User: The target is an OmpA-like domain-containing protein from Burkholderiaceae. How does the starting design sit on it?

Target: MLMLLAGCQNTPPKHGLTAAQITALKQAGFHETDEGWEFGINDKVLFETDKFELQPAAQDVITRVASTLLKVGISTVRVYGYTDSTGSDAHNELLSEQRAKAVADELVVAGMARNGLTPIGAGKSHPVADNGTAEGRAQNRRVAIVISTH

Starting binder: MSEALRRLMAGLGELQRVMVESILRSRGPRFKAMSEEELAEELADMFFGSPERRYHKEAVREARAQ

Backbone model:
């Protein structure tokens, strides 16, 4: 049960996050990936179809993300926009970049410093669900807030 | 709140719960037509990827069947 503290002390500090920060991220709903810690927000929550203007519900969650991260001293994040596998690559990359930027701008409004935020349009890379189903494509259309451990 | 939505909420972290609550409060145009059961299933599809999504989606379906 306390393996975590002893394990963290014996592991080379590759991650750059304290045990307290990791606990807070887990409780908030971030999950561990190969790149670090990620919180994904589906585009249907954030935007209307083919738009990059935030819906009112998105503002509340982004504000809470910002306060959660700042409370535990995390000020550097990457914001990735992702699409499903449909549509042209050029359109998907542009829209995903615009969406990532919109989320980053809202994080700044909520108190995070702009120089700690890196918005990235990643297009259809890194699917998290089956692009062969409507449900999977909806899951792949997302913005992810990533705390890099590299 | 329906049982399906309650089961979904129980599996969410704090940020996902805030998101669901804000959707329910704001009731954006595309969410206004959904029943709570439909919303719970849609949110399960949206918020969880990979094995965790399948687990939570089944829990919502189980609650809805009751």
């Amino acid at each position: 049960m306390l393996m975590l503290l002893a394990g963290c002390q014996n592991t080379p500090p590759k991650h750059g996050l304290t045990a307290a920060q990791i606990t807070a991220l887990k409780q908030a709903g971030f999950h561990e990936t190969d790149e670090g810690w990620e919180f994904g927000i589906n585009d249907k929550v954030l935007f209307e179809t083919d738009k990059f203007e935030l819906q009112p519900a998105a503002q509340d969650v982004i504000t809470r993300v910002a306060s959660t991260l700042l409370k535990v001293g995390i000020s550097t994040v990457r914001v990735y926009g992702y699409t499903d596998s449909t549509g042209s690559d050029a359109h998907n990359e542009l829209l995903s970049e615009q969406r990532a930027k919109a989320v980053a701008d809202e994080l700044v409004v909520a108190g995070m410093a702009r120089n700690g935020l890196t918005p990235i349009g990643a297009g259809k890379s890194h699917p998290v669900a089956d692009n062969g189903t409507a449900e999977g494509r909806a899951q792949n259309r997302r913005v992810a807030i990533v705390i890099s451990t590299h | 709140m329906s049982e399906a939505l309650r089961r979904l909420m129980a599996g969410l972290g704090e940020l996902q719960r805030v998101m669901v609550e804000s959707i329910l409060r704001s009731r954006g145009p595309r969410f206004k037509a959904m029943s709570e059961e439909e919303l719970a299933e849609e949110l399960a599809d949206m918020f969880f990827g990979s094995p965790e999504r399948r687990y939570h989606k089944e829990a919502v379906r189980e609650a809805r069947a009751q």

Reply: This 66-residue minibinder has no reliably predicted placement on the target. All structures and outcomes here are computed, and none has been tested experimentally. Each mutant is compared with the template, the best design so far.

User: What happens with binder aspartate 45 to leucine and phenylalanine 48 to leucine? Both lie in helix 3, with no defined contacts.

Reply: The mutant scores level with the template, which stays. Its placement is still uncertain.

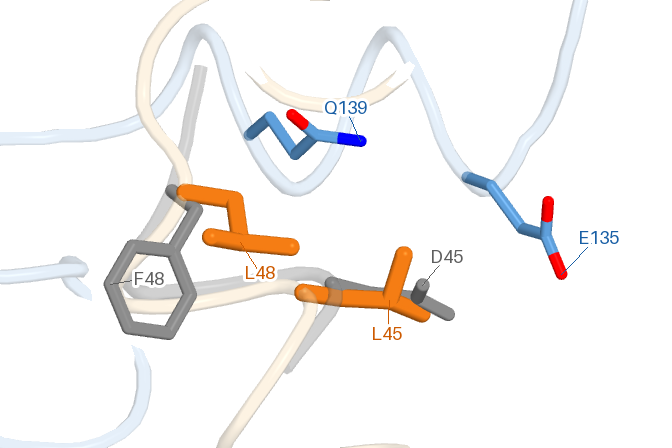
Aspartate 45 to leucine and phenylalanine 48 to leucine near target Glu135 and Gln139, with old side chains gray, new ones orange and target residues blue. Throughout, dashed lines are the polar contacts of just the one model drawn; the text follows the consensus of the predictions, so the two can differ.

User: And glycine 13 to phenylalanine, in the loop before helix 2, also without defined contacts?

Reply: It scores far above the template and replaces it. The binder now has a definite position, with Phe13 against target Ala28 and Gly29. The ring may cover these small residues, and replacing glycine may also stiffen the loop.

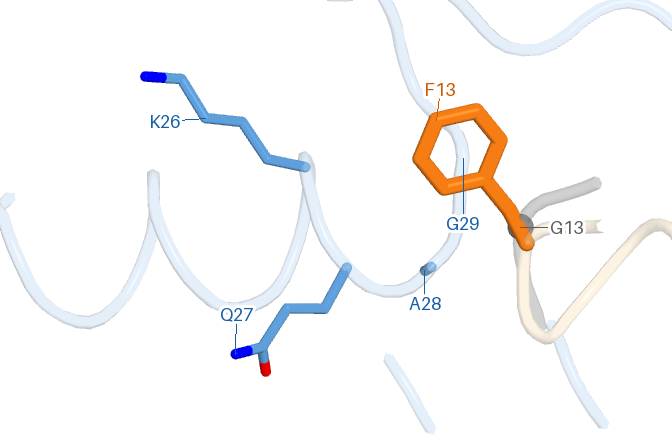
Glycine 13 to phenylalanine, with target Lys26, Gln27, Ala28 and Gly29.

User: What about arginine 30 to glutamate with glutamate 52 to glutamine? The loop residue Arg30 forms a salt bridge with target Asp43, hydrogen-bonds to the backbone of Asp43 and Phe47, and rests on Lys44. Binder Glu52, in helix 4, has no lasting contact.

Reply: This scores below the template, and the binder shifts. Glu30 still touches target Lys44 and hydrogen-bonds to Thr49, while Gln52 grazes His31 and Val128. Reversing the charge near Asp43 may hurt, though neither edit is tested alone.

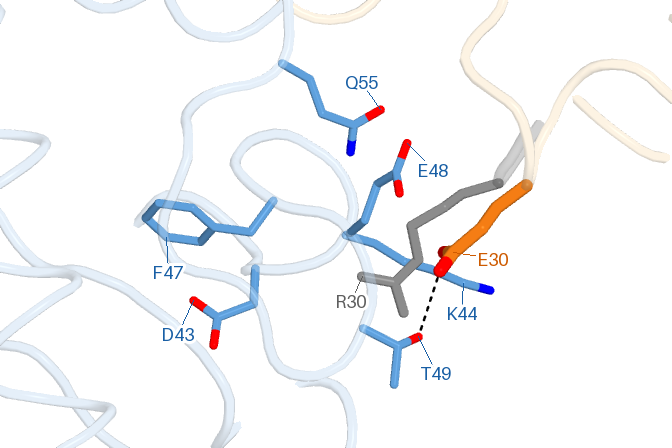
Arginine 30 to glutamate, with target Asp43, Lys44, Phe47 and Thr49.

User: Suppose we combine phenylalanine 13 to serine, serine 22 to threonine, aspartate 45 to glutamate and glutamate 52 to arginine. Besides Phe13's contacts, Ser22 in helix 2 touches target Ala57 and hydrogen-bonds to Asp60, and Asp45 has a backbone hydrogen bond with Gln139. Glu52 is free.

Reply: The combination scores below the template. Ser13 hydrogen-bonds to target Ala28's backbone, so the binder can settle without the ring. Thr22 loses the Asp60 bond, Glu45 meets the like-charged Glu135, and binder Arg30 loses its salt bridge. Any of these could contribute.

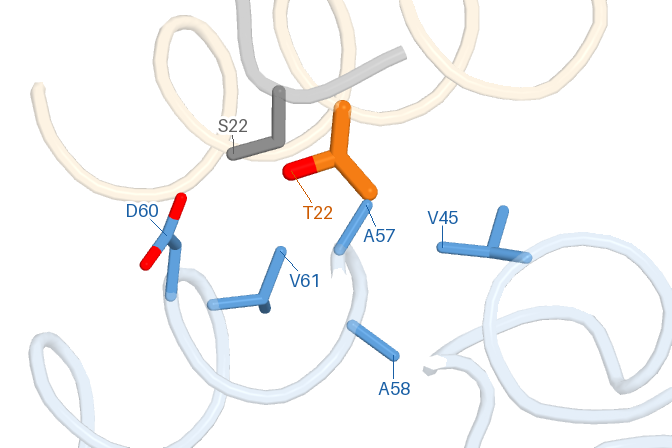
Serine 22 to threonine, with target Val45, Ala57, Asp60 and Val61.

User: How about leucine 15 to alanine and isoleucine 23 to valine, in helix 2? Leu15 nestles among target Ala28, Phe30, Phe39, Arg64 and Val65, with a backbone bond to Ala28. Ile23 just brushes Val45 and Ala57.

Reply: The score falls far below the template's, and the placement becomes unreliable. Alanine probably leaves Leu15's largely hydrophobic pocket underfilled, although the other edit may share the blame.

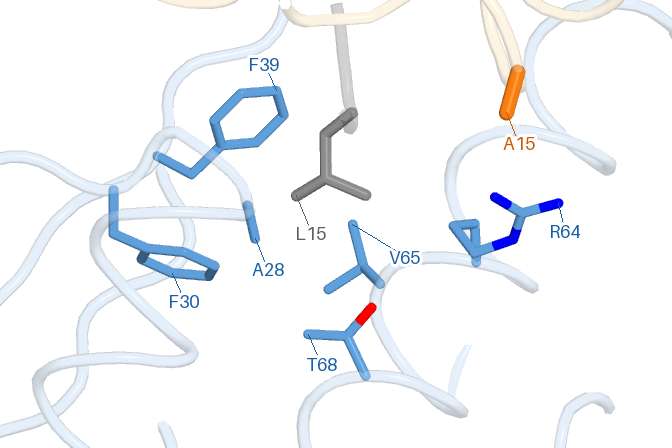
Leucine 15 to alanine, laid onto the template's pose, with target Ala28, Phe30, Phe39, Arg64 and Val65.

User: Glutamate 42 to lysine? This helix 3 residue forms a salt bridge with target Lys44.

Reply: That mutant scores far below the template and has no dependable position. An attractive pair becomes two positive charges, which presumably repel.

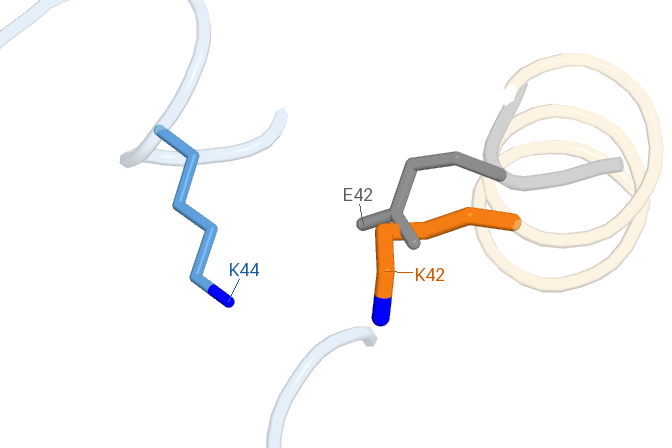
Glutamate 42 to lysine, with target Lys44.

User: Take glutamate 14 to tyrosine, methionine 19 to phenylalanine, arginine 30 to serine and arginine 53 to histidine. In helix 2, Glu14 pairs with target Arg64 and has a backbone bond to Gln27, while Met19 lies against Phe39, Val45 and Val61. Arg30 holds Asp43, and Arg53 in helix 4 has no stable partner.

Reply: Together they score far below the template, leaving the placement unresolved. Two salt-bridging side chains are gone, and a rigid ring may crowd Met19's site, but these effects cannot be separated.

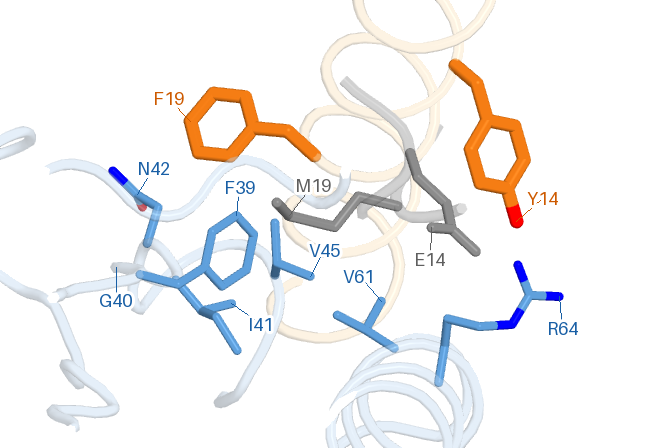
Methionine 19 to phenylalanine and glutamate 14 to tyrosine, laid onto the template's pose, with target Phe39, Val45, Val61 and Arg64.

User: What does glutamate 42 to methionine do at the salt bridge with target Lys44?

Reply: It scores far below the template, without a settled position. Since a neutral side chain fares badly too, repulsion alone cannot explain the lysine result. The negative charge itself seems valuable.

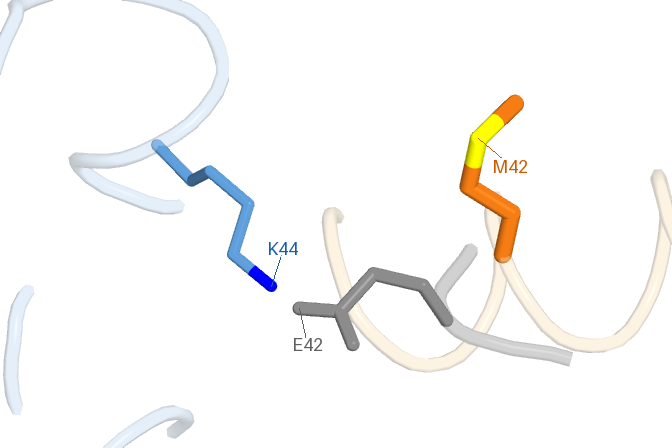
Glutamate 42 to methionine, with target Lys44.

User: And glutamate 14 to isoleucine with arginine 30 to glycine? These are the partners of target Arg64 and Asp43.

Reply: Far below the template is where this scores, with no trustworthy placement. Neither replacement can form a salt bridge, and glycine offers no side chain to rest on target Lys44, which may add to the loss.

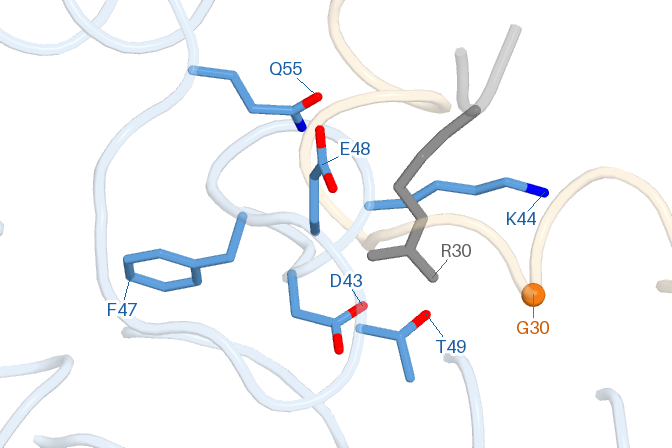
Arginine 30 to glycine, laid onto the template's pose, with target Asp43, Lys44 and Phe47.

User: What if glutamate 14 to isoleucine comes with glutamine 16 to threonine? Glu14 pairs with target Arg64, and Gln16 in helix 2 skims Phe39.

Reply: The pair scores far below the template, and the binder's position is unclear. Every mutant with a bulky, uncharged residue at 14 has fared badly, though always alongside other edits. Both replacements here are also beta-branched, which may unsettle the start of the helix.

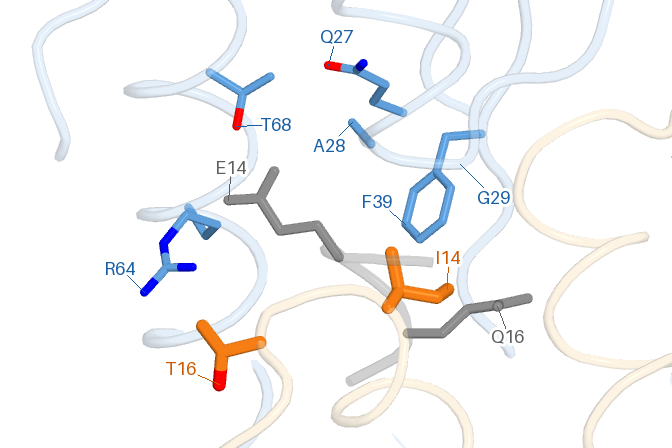
Glutamate 14 to isoleucine and glutamine 16 to threonine, laid onto the template's pose, with target Gln27, Phe39 and Arg64.

User: Arginine 53 to valine, where the arginine has no lasting target contact?

Reply: It scores below the template. Val53 has no partner either. Elsewhere, binder Val18 gains target Asp60, but binder Arg30 loses its salt bridge and binder Phe31 leaves target Lys44. The effect appears indirect, and the contacts do not reveal its cause.

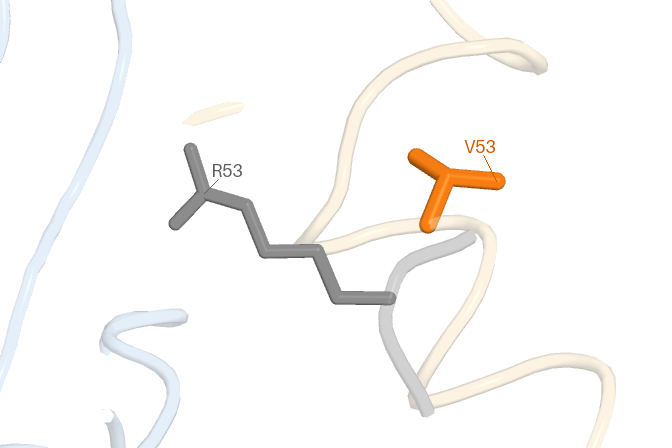
Arginine 53 to valine, with the old binder laid onto the new pose and no target residue near enough to draw.

User: How does phenylalanine 31 to methionine fare? This loop residue lies against target Lys44 and Val45.

Reply: The mutant scores far below the template and loses its defined placement. A flexible chain apparently cannot replace the broad, rigid ring on this patch.

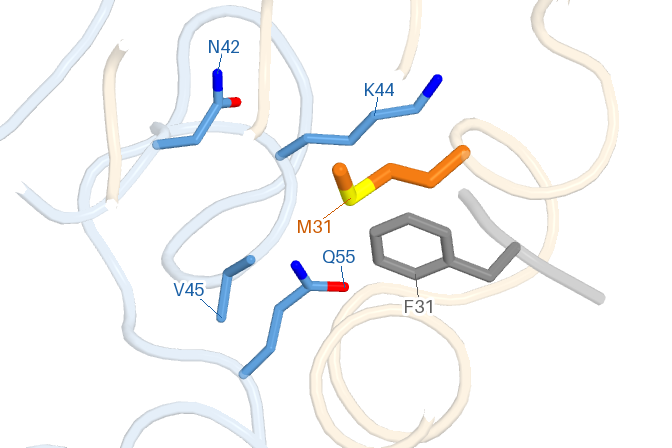
Phenylalanine 31 to methionine, laid onto the template's pose, with target Asn42, Lys44, Val45 and Gln55.

User: Consider valine 18 to phenylalanine with arginine 30 to tyrosine. Val18, in helix 2, touches target Val61 and Arg64, while Arg30 engages Asp43, Lys44 and Phe47.

Reply: This scores above the template and takes its place. Phe18 extends to target Asp60, and Tyr30 both rests on and hydrogen-bonds to Lys44. The salt bridges from binder positions 14 and 30 disappear, so neither is indispensable. Broader packing may compensate, though neither ring can take sole credit.

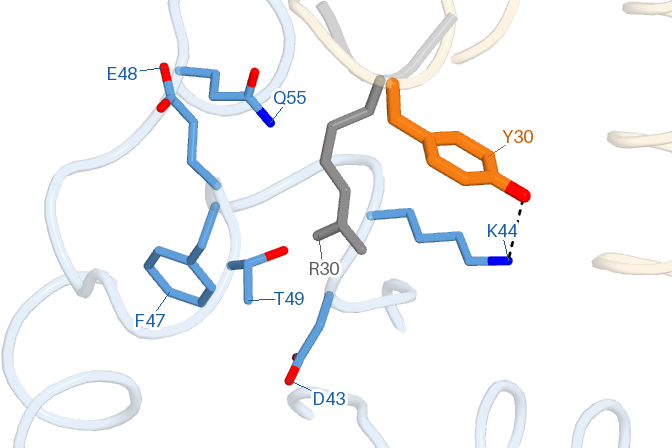
Arginine 30 to tyrosine, with target Asp43, Lys44 and Phe47.

User: What about methionine 19 to isoleucine and serine 22 to alanine? Met19 now touches target Phe39, Ile41, Val45 and Val61, and Ser22 touches Ala57.

Reply: Scoring above the template, this mutant becomes the new one. Ile19 keeps those partners except Ile41, Ala22 stays against Ala57, and binder Gln16 settles on target Phe39. Isoleucine's firmer shape or alanine's preference for helices may help, but the contacts show no clear cause.

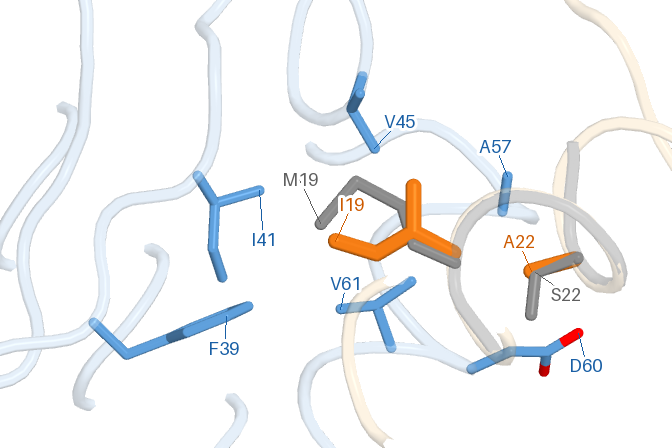
Methionine 19 to isoleucine and serine 22 to alanine, with target Phe39, Ile41, Val45, Ala57 and Val61.

User: Histidine 56 to glutamine, at a helix 4 position with no stable target contact?

Reply: It scores about even with the template, which is kept. Gln56 likewise stays clear of the target.

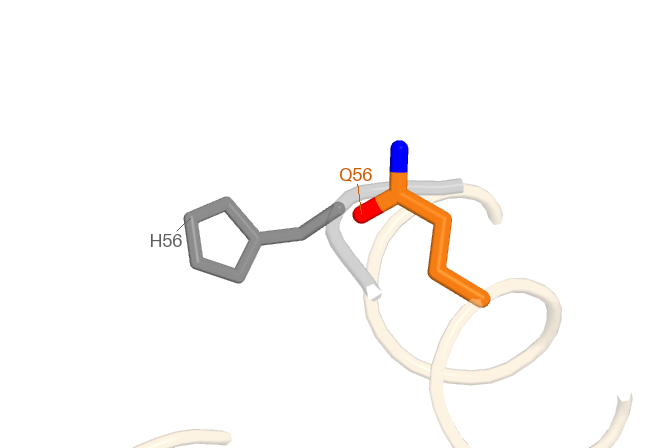
Histidine 56 to glutamine, with the old binder laid onto the new pose and no target residue near enough to draw.

User: Now take alanine 10 to glutamate, glutamate 14 to aspartate, arginine 27 to proline and alanine 33 to glycine. Glu14 touches target Gln27 and bonds to its backbone. The others, in helix 1 and a loop, have no lasting contacts.

Reply: The mutant scores above the template and is carried forward. Asp14 keeps the same contacts and the others gain none, so contacts do not explain the result. Aspartate may cap helix 2, or proline and glycine may help shape the loop.

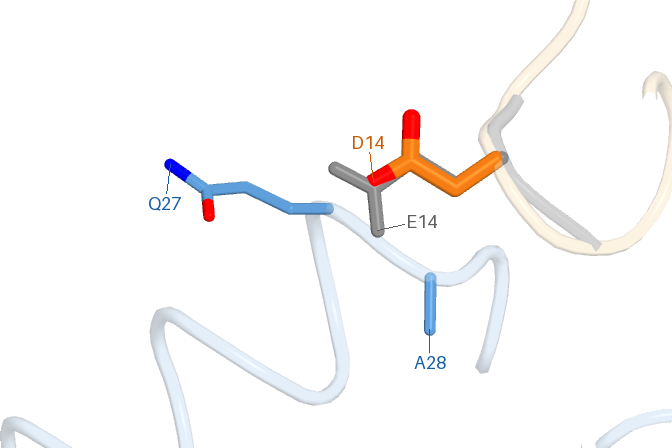
Glutamate 14 to aspartate, with target Gln27 and Ala28.

User: And phenylalanine 18 to methionine with arginine 53 to glutamate? Phe18 covers target Asp60, Val61 and Arg64, while Arg53 is unengaged.

Reply: These score below the template. Met18 retains only Arg64, Glu53 grazes the like-charged target Glu135, and binder Gln16 leaves target Phe39. Reduced packing is a plausible cause, but replacing Arg53 has also hurt on its own.

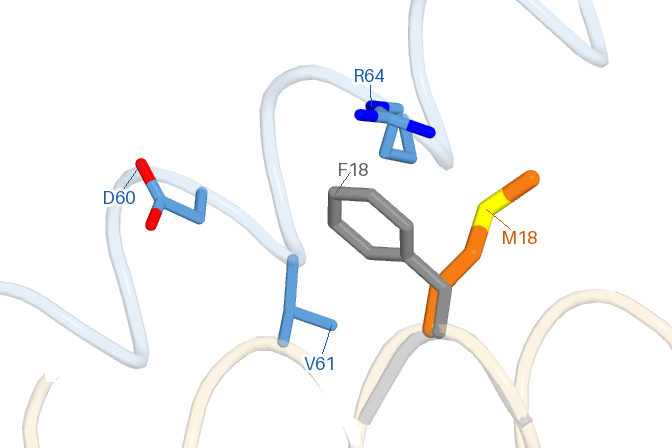
Phenylalanine 18 to methionine, with target Asp60, Val61 and Arg64.

User: Which design is best overall?

Reply: The template carrying Glu10, Phe13, Asp14, Phe18, Ile19, Ala22, Pro27, Tyr30 and Gly33. It scores far above the start, with a confidently predicted interface.

Final binder: MSEALRRLMEGLFDLQRFIVEAILRSPGPYFKGMSEEELAEELADMFFGSPERRYHKEAVREARAQ

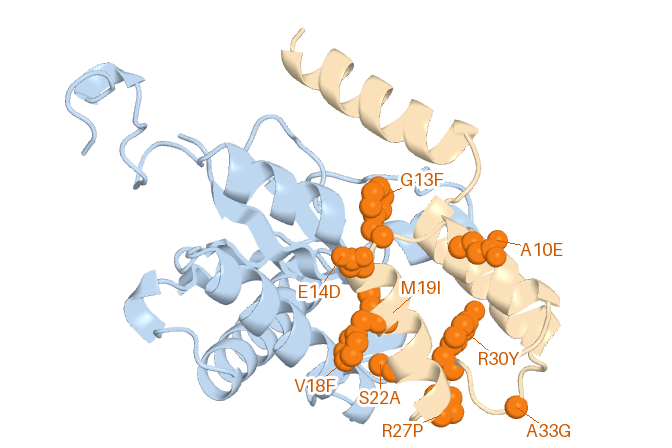
The final complex, with the target pale blue, the binder pale orange and side chains that differ from the start as orange spheres.

User: What does this target want from a binder?

Reply: The predictions favor a hydrophobic face on binder helix 2: Leu15 in the pocket by target Phe30, Phe39 and Val65, Phe18 over Val61 and Arg64, Ile19 against Phe39 and Val45, and a small Ala22 at Ala57. Binder Phe13 covers target Gly29, while binder Asp14 and Leu15 make backbone bonds to target Gln27 and Ala28.

Around target Lys44, they favor aromatic rings at binder positions 30 and 31 and a negative charge at 42. Binder Arg25 also pairs with target Asp60, and binder Met46 contacts target Asn42 and Val45, though neither is varied.

They disfavor replacing Glu42 with lysine or methionine, trading Phe31 for methionine, and substituting valine for Arg53. With less certainty, because those edits come in groups, they also disfavor shrinking Leu15, bulky uncharged residues at 14, and acidic side chains near target Glu135.